The binder, an antibody Fv, covered a largely helical surface of an Smr domain-containing protein from Bacillota, together with an adjoining loop.

Target sequence: MERSWQGIIVLDLHGKNAYQARIAVDAALRRADRGVYRLRVIHGHNRGTVLRDLLSTYAAHEKVLRVAQYNAGTTDLILREM

Starting design: VH: QVQLVQSGAEVKKPGASVKVSCKASGYTFLFYTMHWVRQAPGQGLEWMGRIDLLDDNTKYAPRLQDRVTMTRDTSTSTVYMELSSLRSEDTAVYYCARSPGPAGTGMDVWGQGTTVTVSS VL: DVVMTQSPLSLPVTLGQPASISCKSSQSLLNRYGNNPLNWFQQRPGQSPRRLIYKNKKLDSGVPDRFSGSGSGTDFTLKISRVEAEDVGVYYCMQSLHGVSTFGQGTRLEIK

Backbone model:
């Protein structure tokens, strides 16, 4: 589900609806300490773009510098530039 | 393509209430927060409050919190702002404006404004 | 109840000259993540407001790069490097710390 690895937290949203996904992402951002520079969010792409579209709104989050699409099923929330 | 379309002008008497609608299109309604901002004639912008459209959570300006209510209708992608116990100083143009949610930096798209006139 | 104070309130500028608008907050806006939740808006005559800058320094899409934001904490500045006729209007700063937003009084930019 969530792992911290070399300044990256990986979060798997498989099977979550938009509300559950927002709760999970917000909790992961809250737990990210200064050593974390990005949150890599796995959301898939086979069921349309709902979770990707939700994640794009996180550019407004106070902890997030920018949002980057890592690939079709994965979005990175960049917290700090390396 | 992203649009916020507000209801038409209103004329009200002091003591009445007004309910202004804001219909959203061109984006995923529930992923944004909707703000309401008013502007009295010749005056600046005053933030009234916001509603988080995913969880229906509201926050209102302290000066207005006893008189303002914000609600949503997800089936029509519409937000409502109701202001009660109207006074002449409530005469203003009322704007809706969205923010990417959860609540954060403000108001990247604005409605056209709704003029509310309160006169005796 | 963060008070935002703009200066000047009226700013006549010659076309092609730079313009600078100050915005001061009654409390520091610098959050624990190093960001200032400060926004700048432009309202042209007869129009709805338009966001220019968010997070103090990030330029909104479609906004010309002659606009820039600077400052931190309590002191913020909007700069226009070369004023054009289309820049006429009222400019507002807005803070959004802790989910409550407040606007400055506005600065009316005019071409003299």
């Amino acid at each position: 589900m969530e792992r911290s690895w070399q300044g990256i937290i990986v979060l798997d949203l498989h099977g979550k609806n938009a509300y559950q996904a927002r709760i999970a992402v917000d909790a992961a951002l809250r737990r990210a300490d200064r050593g974390v520079y990005r949150l890599r969010v796995i959301h898939g792409h086979n069921r349309g773009t709902v979770l990707r579209d939700l994640l794009s709104t996180y550019a407004a989050h106070e902890k997030v510098l920018r949002v980057a699409q890592y690939n079709a099923g994965t979005t990175d929330l960049i917290l700090r530039e390396m | 393509q992203v649009q916020l379309v507000q209801s038409g002008a209103e004329v009200k008497k002091p003591g009445a209430s007004v309910k202004v609608s804001c219909k959203a299109s061109g984006y995923t309604f529930l992923f944004y927060t909707m703000h309401w901002v008013r502007q009295a004639p010749g005056q600046g912008l005053e933030w009234m409050g916001r509603i988080d459209l995913l969880d229906d959570n509201t926050k209102y300006a302290p000066r207005l919190q006893d008189r303002v209510t914000m609600t949503r209708d997800t089936s029509t992608s519409t937000v409502y702002m109701e202001l009660s116990s109207l006074r002449s100083e409530d005469t203003a143009v009322y704007y809706c404006a969205r923010s990417p949610g959860p609540a954060g930096t403000g108001m990247d798209v604005w409605g056209q404004g709704t003029t509310v006139t309160v006169s005796s | 109840d963060v008070v935002m104070t703009q200066s000047p309130l009226s700013l006549p500028v010659t076309l092609g000259q730079p313009a600078s608008i100050s915005c001061k907050s009654s409390q520091s806006l610098l959050n624990r993540y190093g960001n200032n939740p400060l926004n700048w808006f432009q309202q042209r005559p007869g129009q709805s407001p338009r966001r220019l800058i968010y997070k103090n320094k990030k330029l909104d899409s479609g906004v010309p790069d002659r606009f820039s934001g600077s400052g931190s904490g309590t002191d913020f500045t909007l700069k226009i490097s070369r004023v054009e006729a289309e820049d006429v209007g009222v400019y507002y700063c807005m803070q959004s710390l802790h989910g409550v937003s407040t606007f400055g009084q506005g600065t009316r930019l005019e071409i003299k």

Structures and outcomes were computed rather than measured, with each effect on binding inferred from a modelled complex. Binder residues carry H: (heavy chain) or L: (light chain), numbered sequentially along each chain; target residues have no prefix. Each trial altered the incumbent, the best design so far, and only improvements were carried forward.

## Trial 1

H:Gly101Thr/H:Gly104Val/H:Thr105Ile/L:Asn31His altered CDR-H3 and CDR-L1. H:Gly101 had no steady contact, H:Gly104 and H:Thr105 grazed Ala60, and L:Asn31 hydrogen-bonded to Glu62. In predicted binding, the advantage went to the incumbent. The variant could not be placed reliably. Branched side chains may have crowded CDR-H3, but no change was isolated.

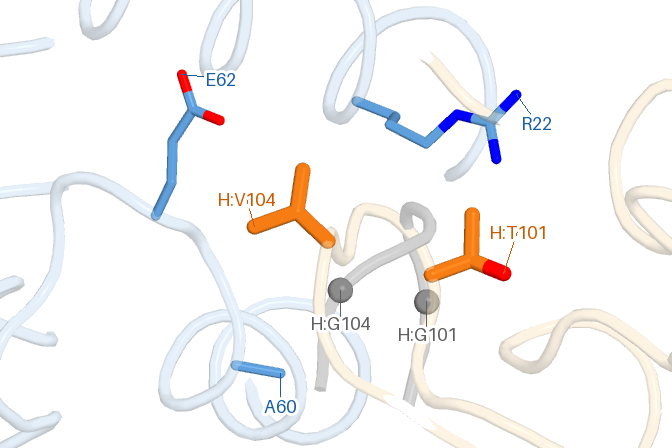
H:Gly104Val and H:Gly101Thr near Arg22, Ala60 and Glu62, with old residues gray, new ones orange and the target's blue. Only one of the repeated predictions is pictured each time, with dashes for its possible hydrogen bonds; a bond that most other predictions lack is treated as absent in the text.

## Trial 2

H:Asp55Glu lengthened a CDR-H2 acid salt-bridged to Arg22. As a result, predicted affinity was neither gained nor lost. The bridge persisted, suggesting that either length could reach, and H:Thr105 added a hydrogen bond to the Ala60 backbone.

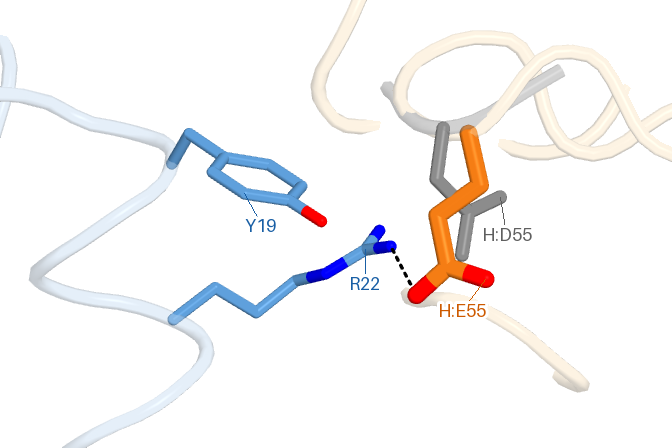
H:Asp55Glu beside Tyr19 and Arg22.

## Trial 3

H:Thr105Ala trimmed a residue that brushed Ala60. With it included, the binder was predicted to track the incumbent closely. The alanine packed against Ala60 and H:Ala103 against His61, but L:Asn31 and L:Tyr33 lost contact with Glu62, and L:Arg32 approached the like-charged Lys63. Gains and losses may have cancelled.

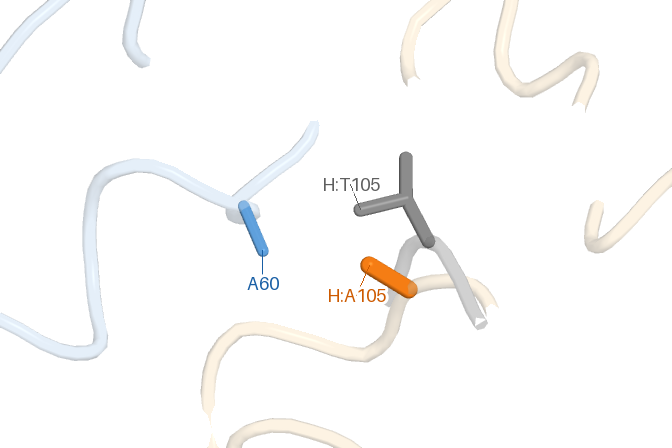
H:Thr105Ala beside Ala60.

## Trial 4

H:Leu54Glu/H:Pro102Val/L:Asn31Gln/L:Tyr33Phe spanned both chains. H:Leu54 lay against Tyr19 and Arg22, H:Pro102 grazed Arg22 and Asp26, L:Asn31 hydrogen-bonded to Glu62, and L:Tyr33 rested on Glu62 and Lys63. Against the incumbent, predicted binding was a tie.

The pose shifted. H:Glu54 salt-bridged Arg22 while H:Asp52 and H:Asp55 lost their bridges, so the acids apparently traded one partner. H:Val102 made no steady contact, while both new light-chain residues packed against the old partners.

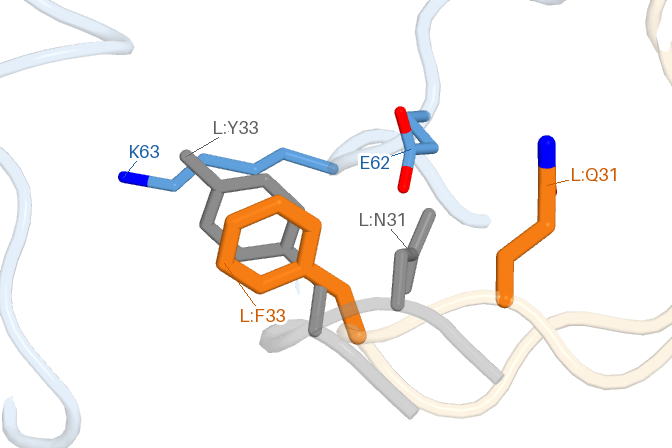
L:Tyr33Phe and L:Asn31Gln beside Glu62 and Lys63.

## Trial 5

L:Tyr33Arg replaced the CDR-L1 ring lying on Glu62 and Lys63. The resulting predicted affinity was about the same. Arginine hydrogen-bonded to the Ala32 backbone and touched Lys63, but repulsion from Lys63 and Arg80 may have offset the new bond.

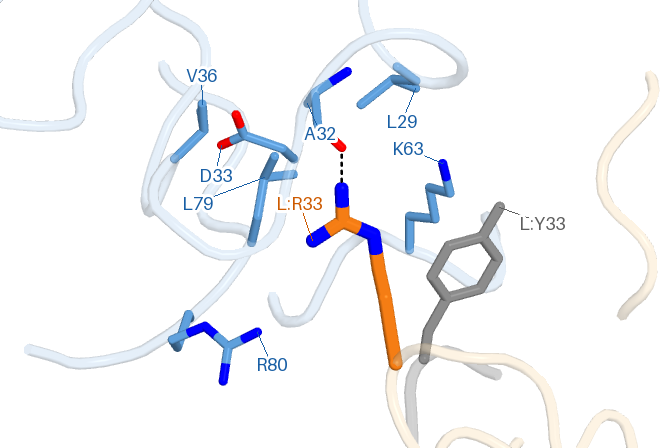
L:Tyr33Arg near Ala32, Lys63 and Arg80.

## Trial 6

L:Tyr33Asp put an acid in place of the same ring. With it, the binder was expected to keep pace with the incumbent. Aspartate touched Lys63 without forming a salt bridge, suggesting that this position tolerated either charge and rewarded neither.

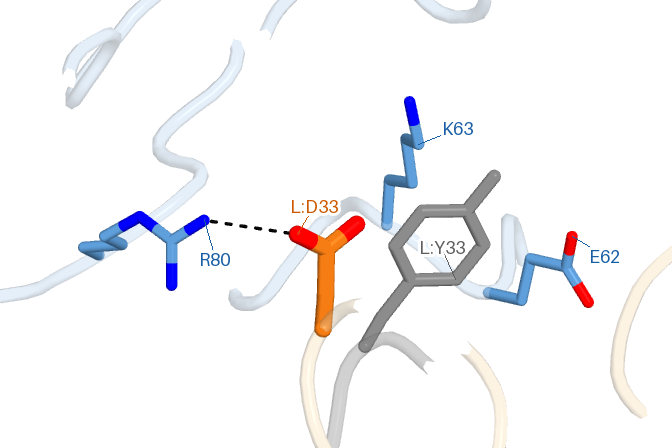
L:Tyr33Asp near Glu62, Lys63 and Arg80.

## Trial 7

H:Asp52Ser removed a CDR-H2 carboxylate paired with Arg22. Predicted binding favored the incumbent over the variant. No dependable pose emerged. Short, neutral serine probably could not replace the salt bridge, and unlike in trial 4, no new acid was supplied.

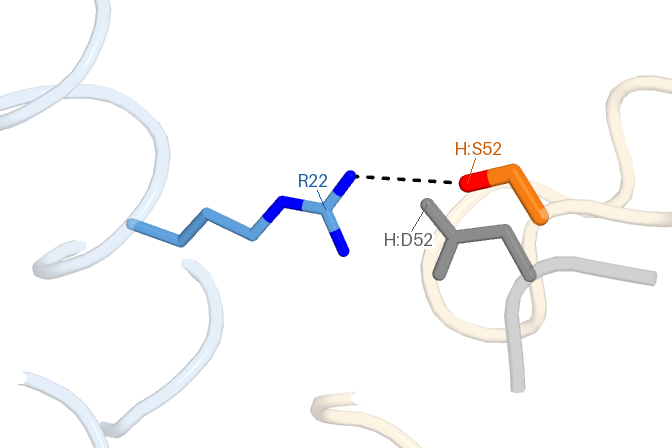
H:Asp52Ser beside Arg22.

## Trial 8

H:Ala103Tyr enlarged a CDR-H3 residue that lacked steady target contact. As a result, predicted affinity was gained, and the variant became the incumbent. Tyrosine hydrogen-bonded to Tyr58 and nestled against Tyr58, Ala60 and His61, probably filling unused space with a ring that also offered a polar tip. H:Leu54 gained packing with Ala18, and H:Thr105 with Ala60.

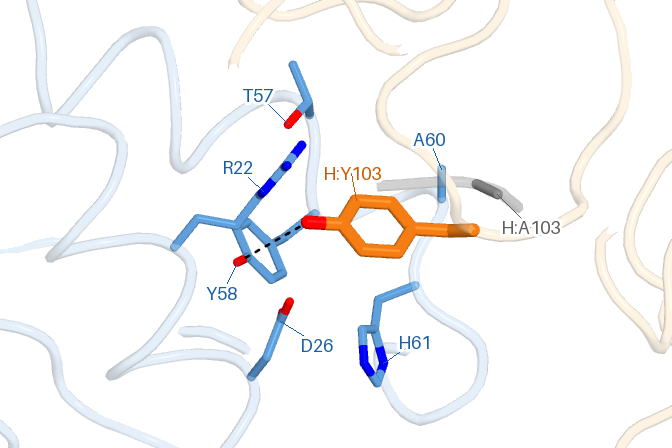
H:Ala103Tyr near Tyr58, Ala60 and His61.

## Trial 9

H:Phe31Gln replaced a CDR-H1 ring contacting Ala18, Val50, Asp53 and Leu54. With this change included, the binder was predicted to fall far short of the incumbent. Glutamine hydrogen-bonded to the Val50 and Leu54 backbones but packed only against Leu54. Seating its amide there may have cost more than those bonds returned.

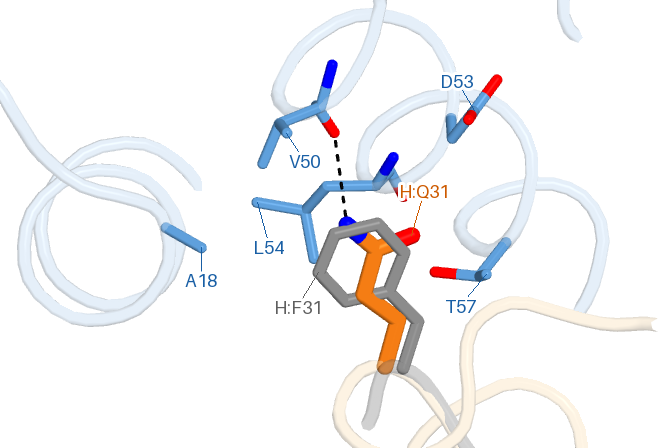
H:Phe31Gln near Ala18, Val50, Asp53 and Leu54.

## Trial 10

H:Phe31Asp/H:Thr105Val/L:Asn31Arg/L:Lys55Thr changed that ring and three other contacts. H:Thr105 touched Ala60, L:Asn31 hydrogen-bonded to Glu62, and L:Lys55 touched Ala60 while hydrogen-bonding to the backbones of Ala59, His61 and Val64. In predicted binding, the incumbent held a large advantage. The variant's pose was uncertain. An acid near Asp53 and the loss of lysine's reach were plausible causes, neither tested alone.

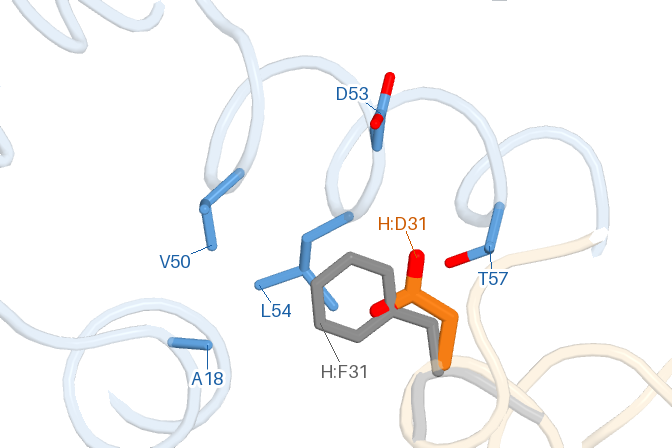
H:Phe31Asp laid onto the earlier design's pose, near Val50, Asp53 and Leu54.

## Trial 11

H:Phe31Asn put a short amide where the ring met Ala18, Val50, Asp53 and Leu54. Predicted affinity neither rose nor fell appreciably. Asparagine kept only the Leu54 contact, while H:Thr28 hydrogen-bonded to Asp53 and H:Tyr103 to Asp26, the latter also seen with glutamine. The ring thus seemed dispensable, and the contacts did not fully explain why the two amides differed so much.

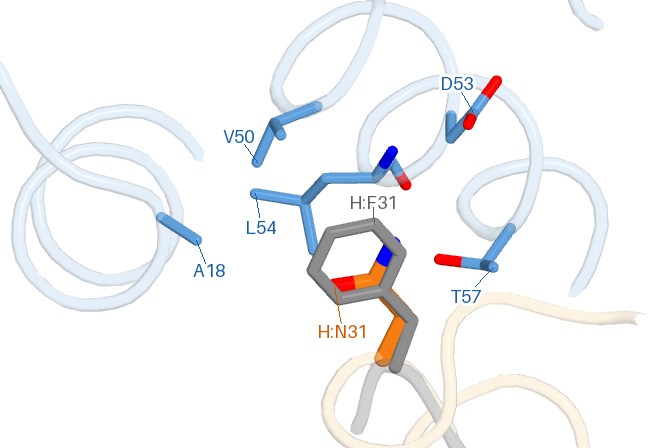
H:Phe31Asn near Ala18, Val50, Asp53 and Leu54.

## Trial 12

H:Pro100Met exchanged a CDR-H3 residue resting on Thr57 and Ala60. A binder carrying it was predicted to stay level with the incumbent. Methionine kept both contacts, so either nonpolar side chain apparently sufficed.

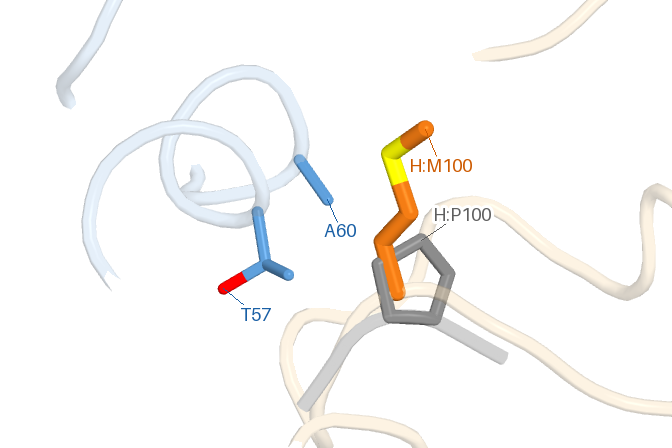
H:Pro100Met beside Thr57 and Ala60.

## Trial 13

H:Thr28Phe/H:Phe31Asn/H:Pro100Met/L:Asn35Thr joined the previous two changes with two others. H:Thr28 only skimmed Asp53, and L:Asn35 hydrogen-bonded to the Glu62 backbone. In predicted binding, the advantage went to the variant, and all four changes entered the incumbent.

H:Phe28 covered Thr49, Val50 and Asp53. H:Asn31 touched Leu54 and hydrogen-bonded to the Val50 backbone and to Asp53, which H:Tyr32 now bonded too. H:Met100 touched Thr57, and L:Thr35 kept the backbone bond. A ring at H:28 may have complemented the amide at H:31, although no single change could be credited.

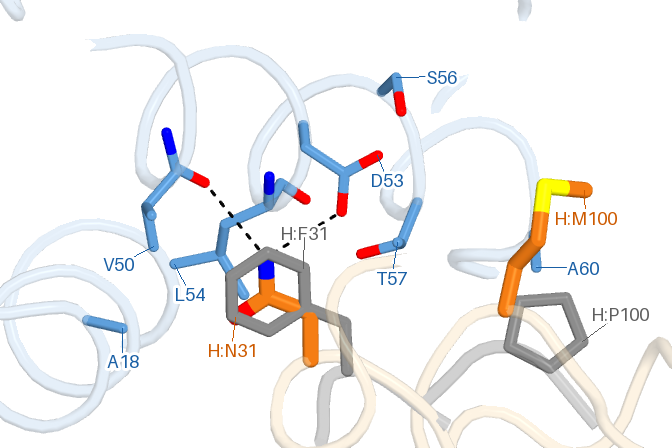
H:Phe31Asn and H:Pro100Met near Val50, Asp53, Leu54 and Thr57.

## Trial 14

H:Leu54Gln replaced the leucine lying against Ala18, Tyr19 and Arg22. As a result, much predicted affinity was lost. The model gave no trustworthy pose. Glutamine probably surrendered nonpolar packing without offering the salt bridge that glutamate had made in trial 4.

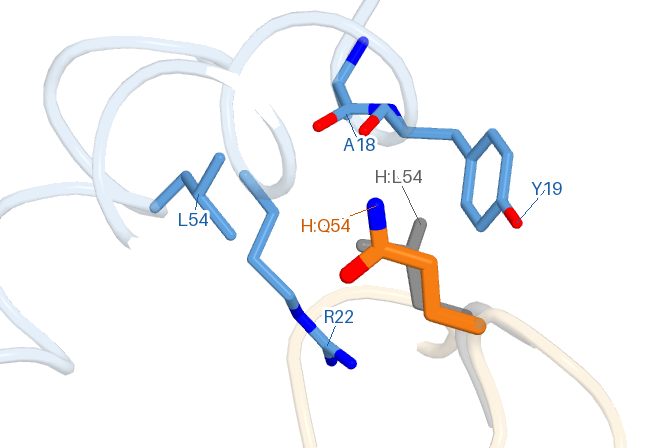
H:Leu54Gln laid onto the earlier design's pose, near Ala18, Tyr19 and Arg22.

## Trial 15

H:Gly101Lys added a long, positive side chain where glycine grazed Thr57. With it present, the binder was predicted to underperform the incumbent by a wide margin. Its placement was unresolved. Crowding, reduced backbone freedom or repulsion from Arg22 could each have contributed.

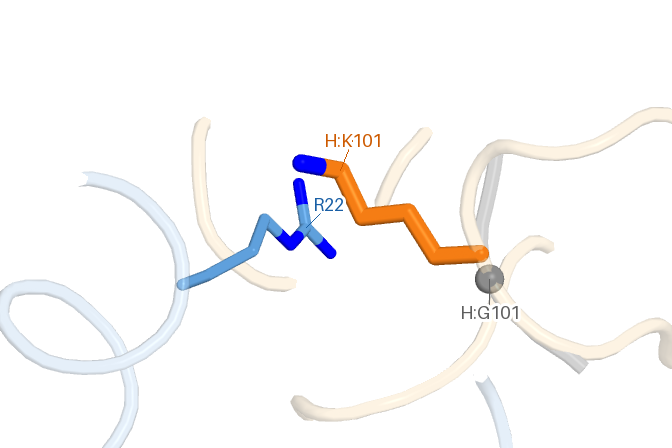
H:Gly101Lys laid onto the earlier design's pose, near Arg22.

## Trial 16

H:Thr105Ala returned, with threonine now packed against Ala60. Against the incumbent, predicted binding favored the variant, which replaced it. Alanine kept that contact, and H:Tyr103 gained a hydrogen bond to Asp26. The smaller residue may have let the tyrosine settle, consistent with the tie in trial 3, when that tyrosine was absent.

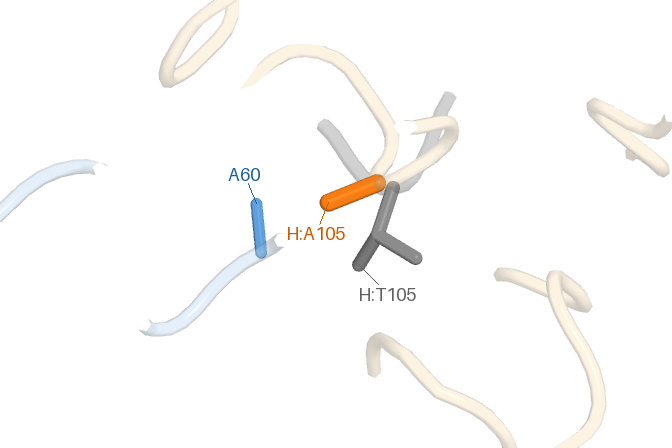
H:Thr105Ala next to Ala60.

## Trial 17

L:Pro37Asn altered a CDR-L1 residue with no steady target contact. As a result, predicted affinity dropped sharply. Asparagine made no steady contact either, and H:Met100 lost contact with Ala60. The contacts explained little; proline may have supported the neighboring loops.

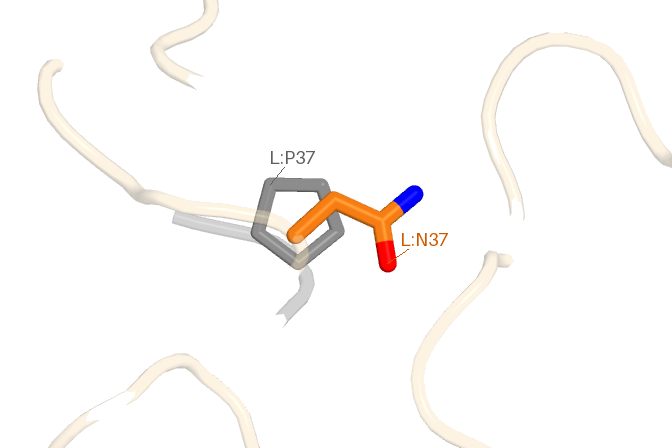
L:Pro37Asn, with no target residue close enough to be drawn.

## The resulting design

The best design came from trial 16 and carried H:Thr28Phe/H:Phe31Asn/H:Pro100Met/H:Ala103Tyr/H:Thr105Ala/L:Asn35Thr. It was predicted to bind far better than the start, and its interface was modelled with confidence.

Final sequence: VH: QVQLVQSGAEVKKPGASVKVSCKASGYFFLNYTMHWVRQAPGQGLEWMGRIDLLDDNTKYAPRLQDRVTMTRDTSTSTVYMELSSLRSEDTAVYYCARSMGPYGAGMDVWGQGTTVTVSS VL: DVVMTQSPLSLPVTLGQPASISCKSSQSLLNRYGTNPLNWFQQRPGQSPRRLIYKNKKLDSGVPDRFSGSGSGTDFTLKISRVEAEDVGVYYCMQSLHGVSTFGQGTRLEIK

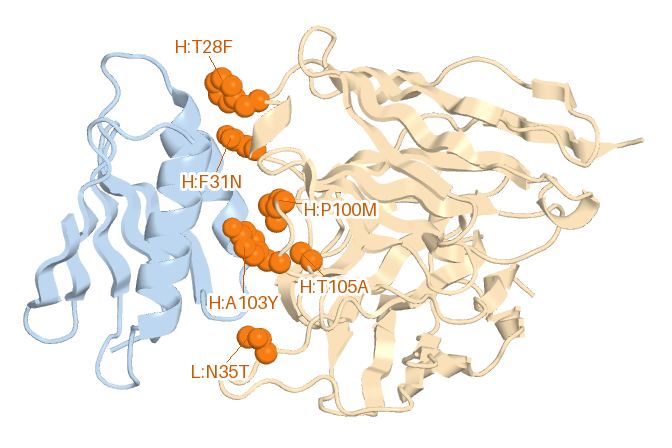
The whole final complex, with the target pale blue, the binder pale orange and side chains that differ from the start as orange spheres.

## What this target wanted

The predictions favored tyrosine at H:103, packed against Tyr58, Ala60 and His61 and hydrogen-bonded to Tyr58 and Asp26, with a small alanine at H:105 and a nonpolar residue at H:100. Along the helix from Thr49 to Thr57, they favored a combination that included a ring at H:28, a short amide at H:31 and a hydrogen bond from H:Tyr32. Around Arg22, they favored an acid at H:52 and leucine at H:54. L:Lys55 and L:Thr35 held the target's backbone in and around the loop, whereas L:33 accepted varied side chains.

The predictions argued against glutamine at H:31 or H:54, serine at H:52, lysine in place of H:Gly101 and asparagine in place of L:Pro37.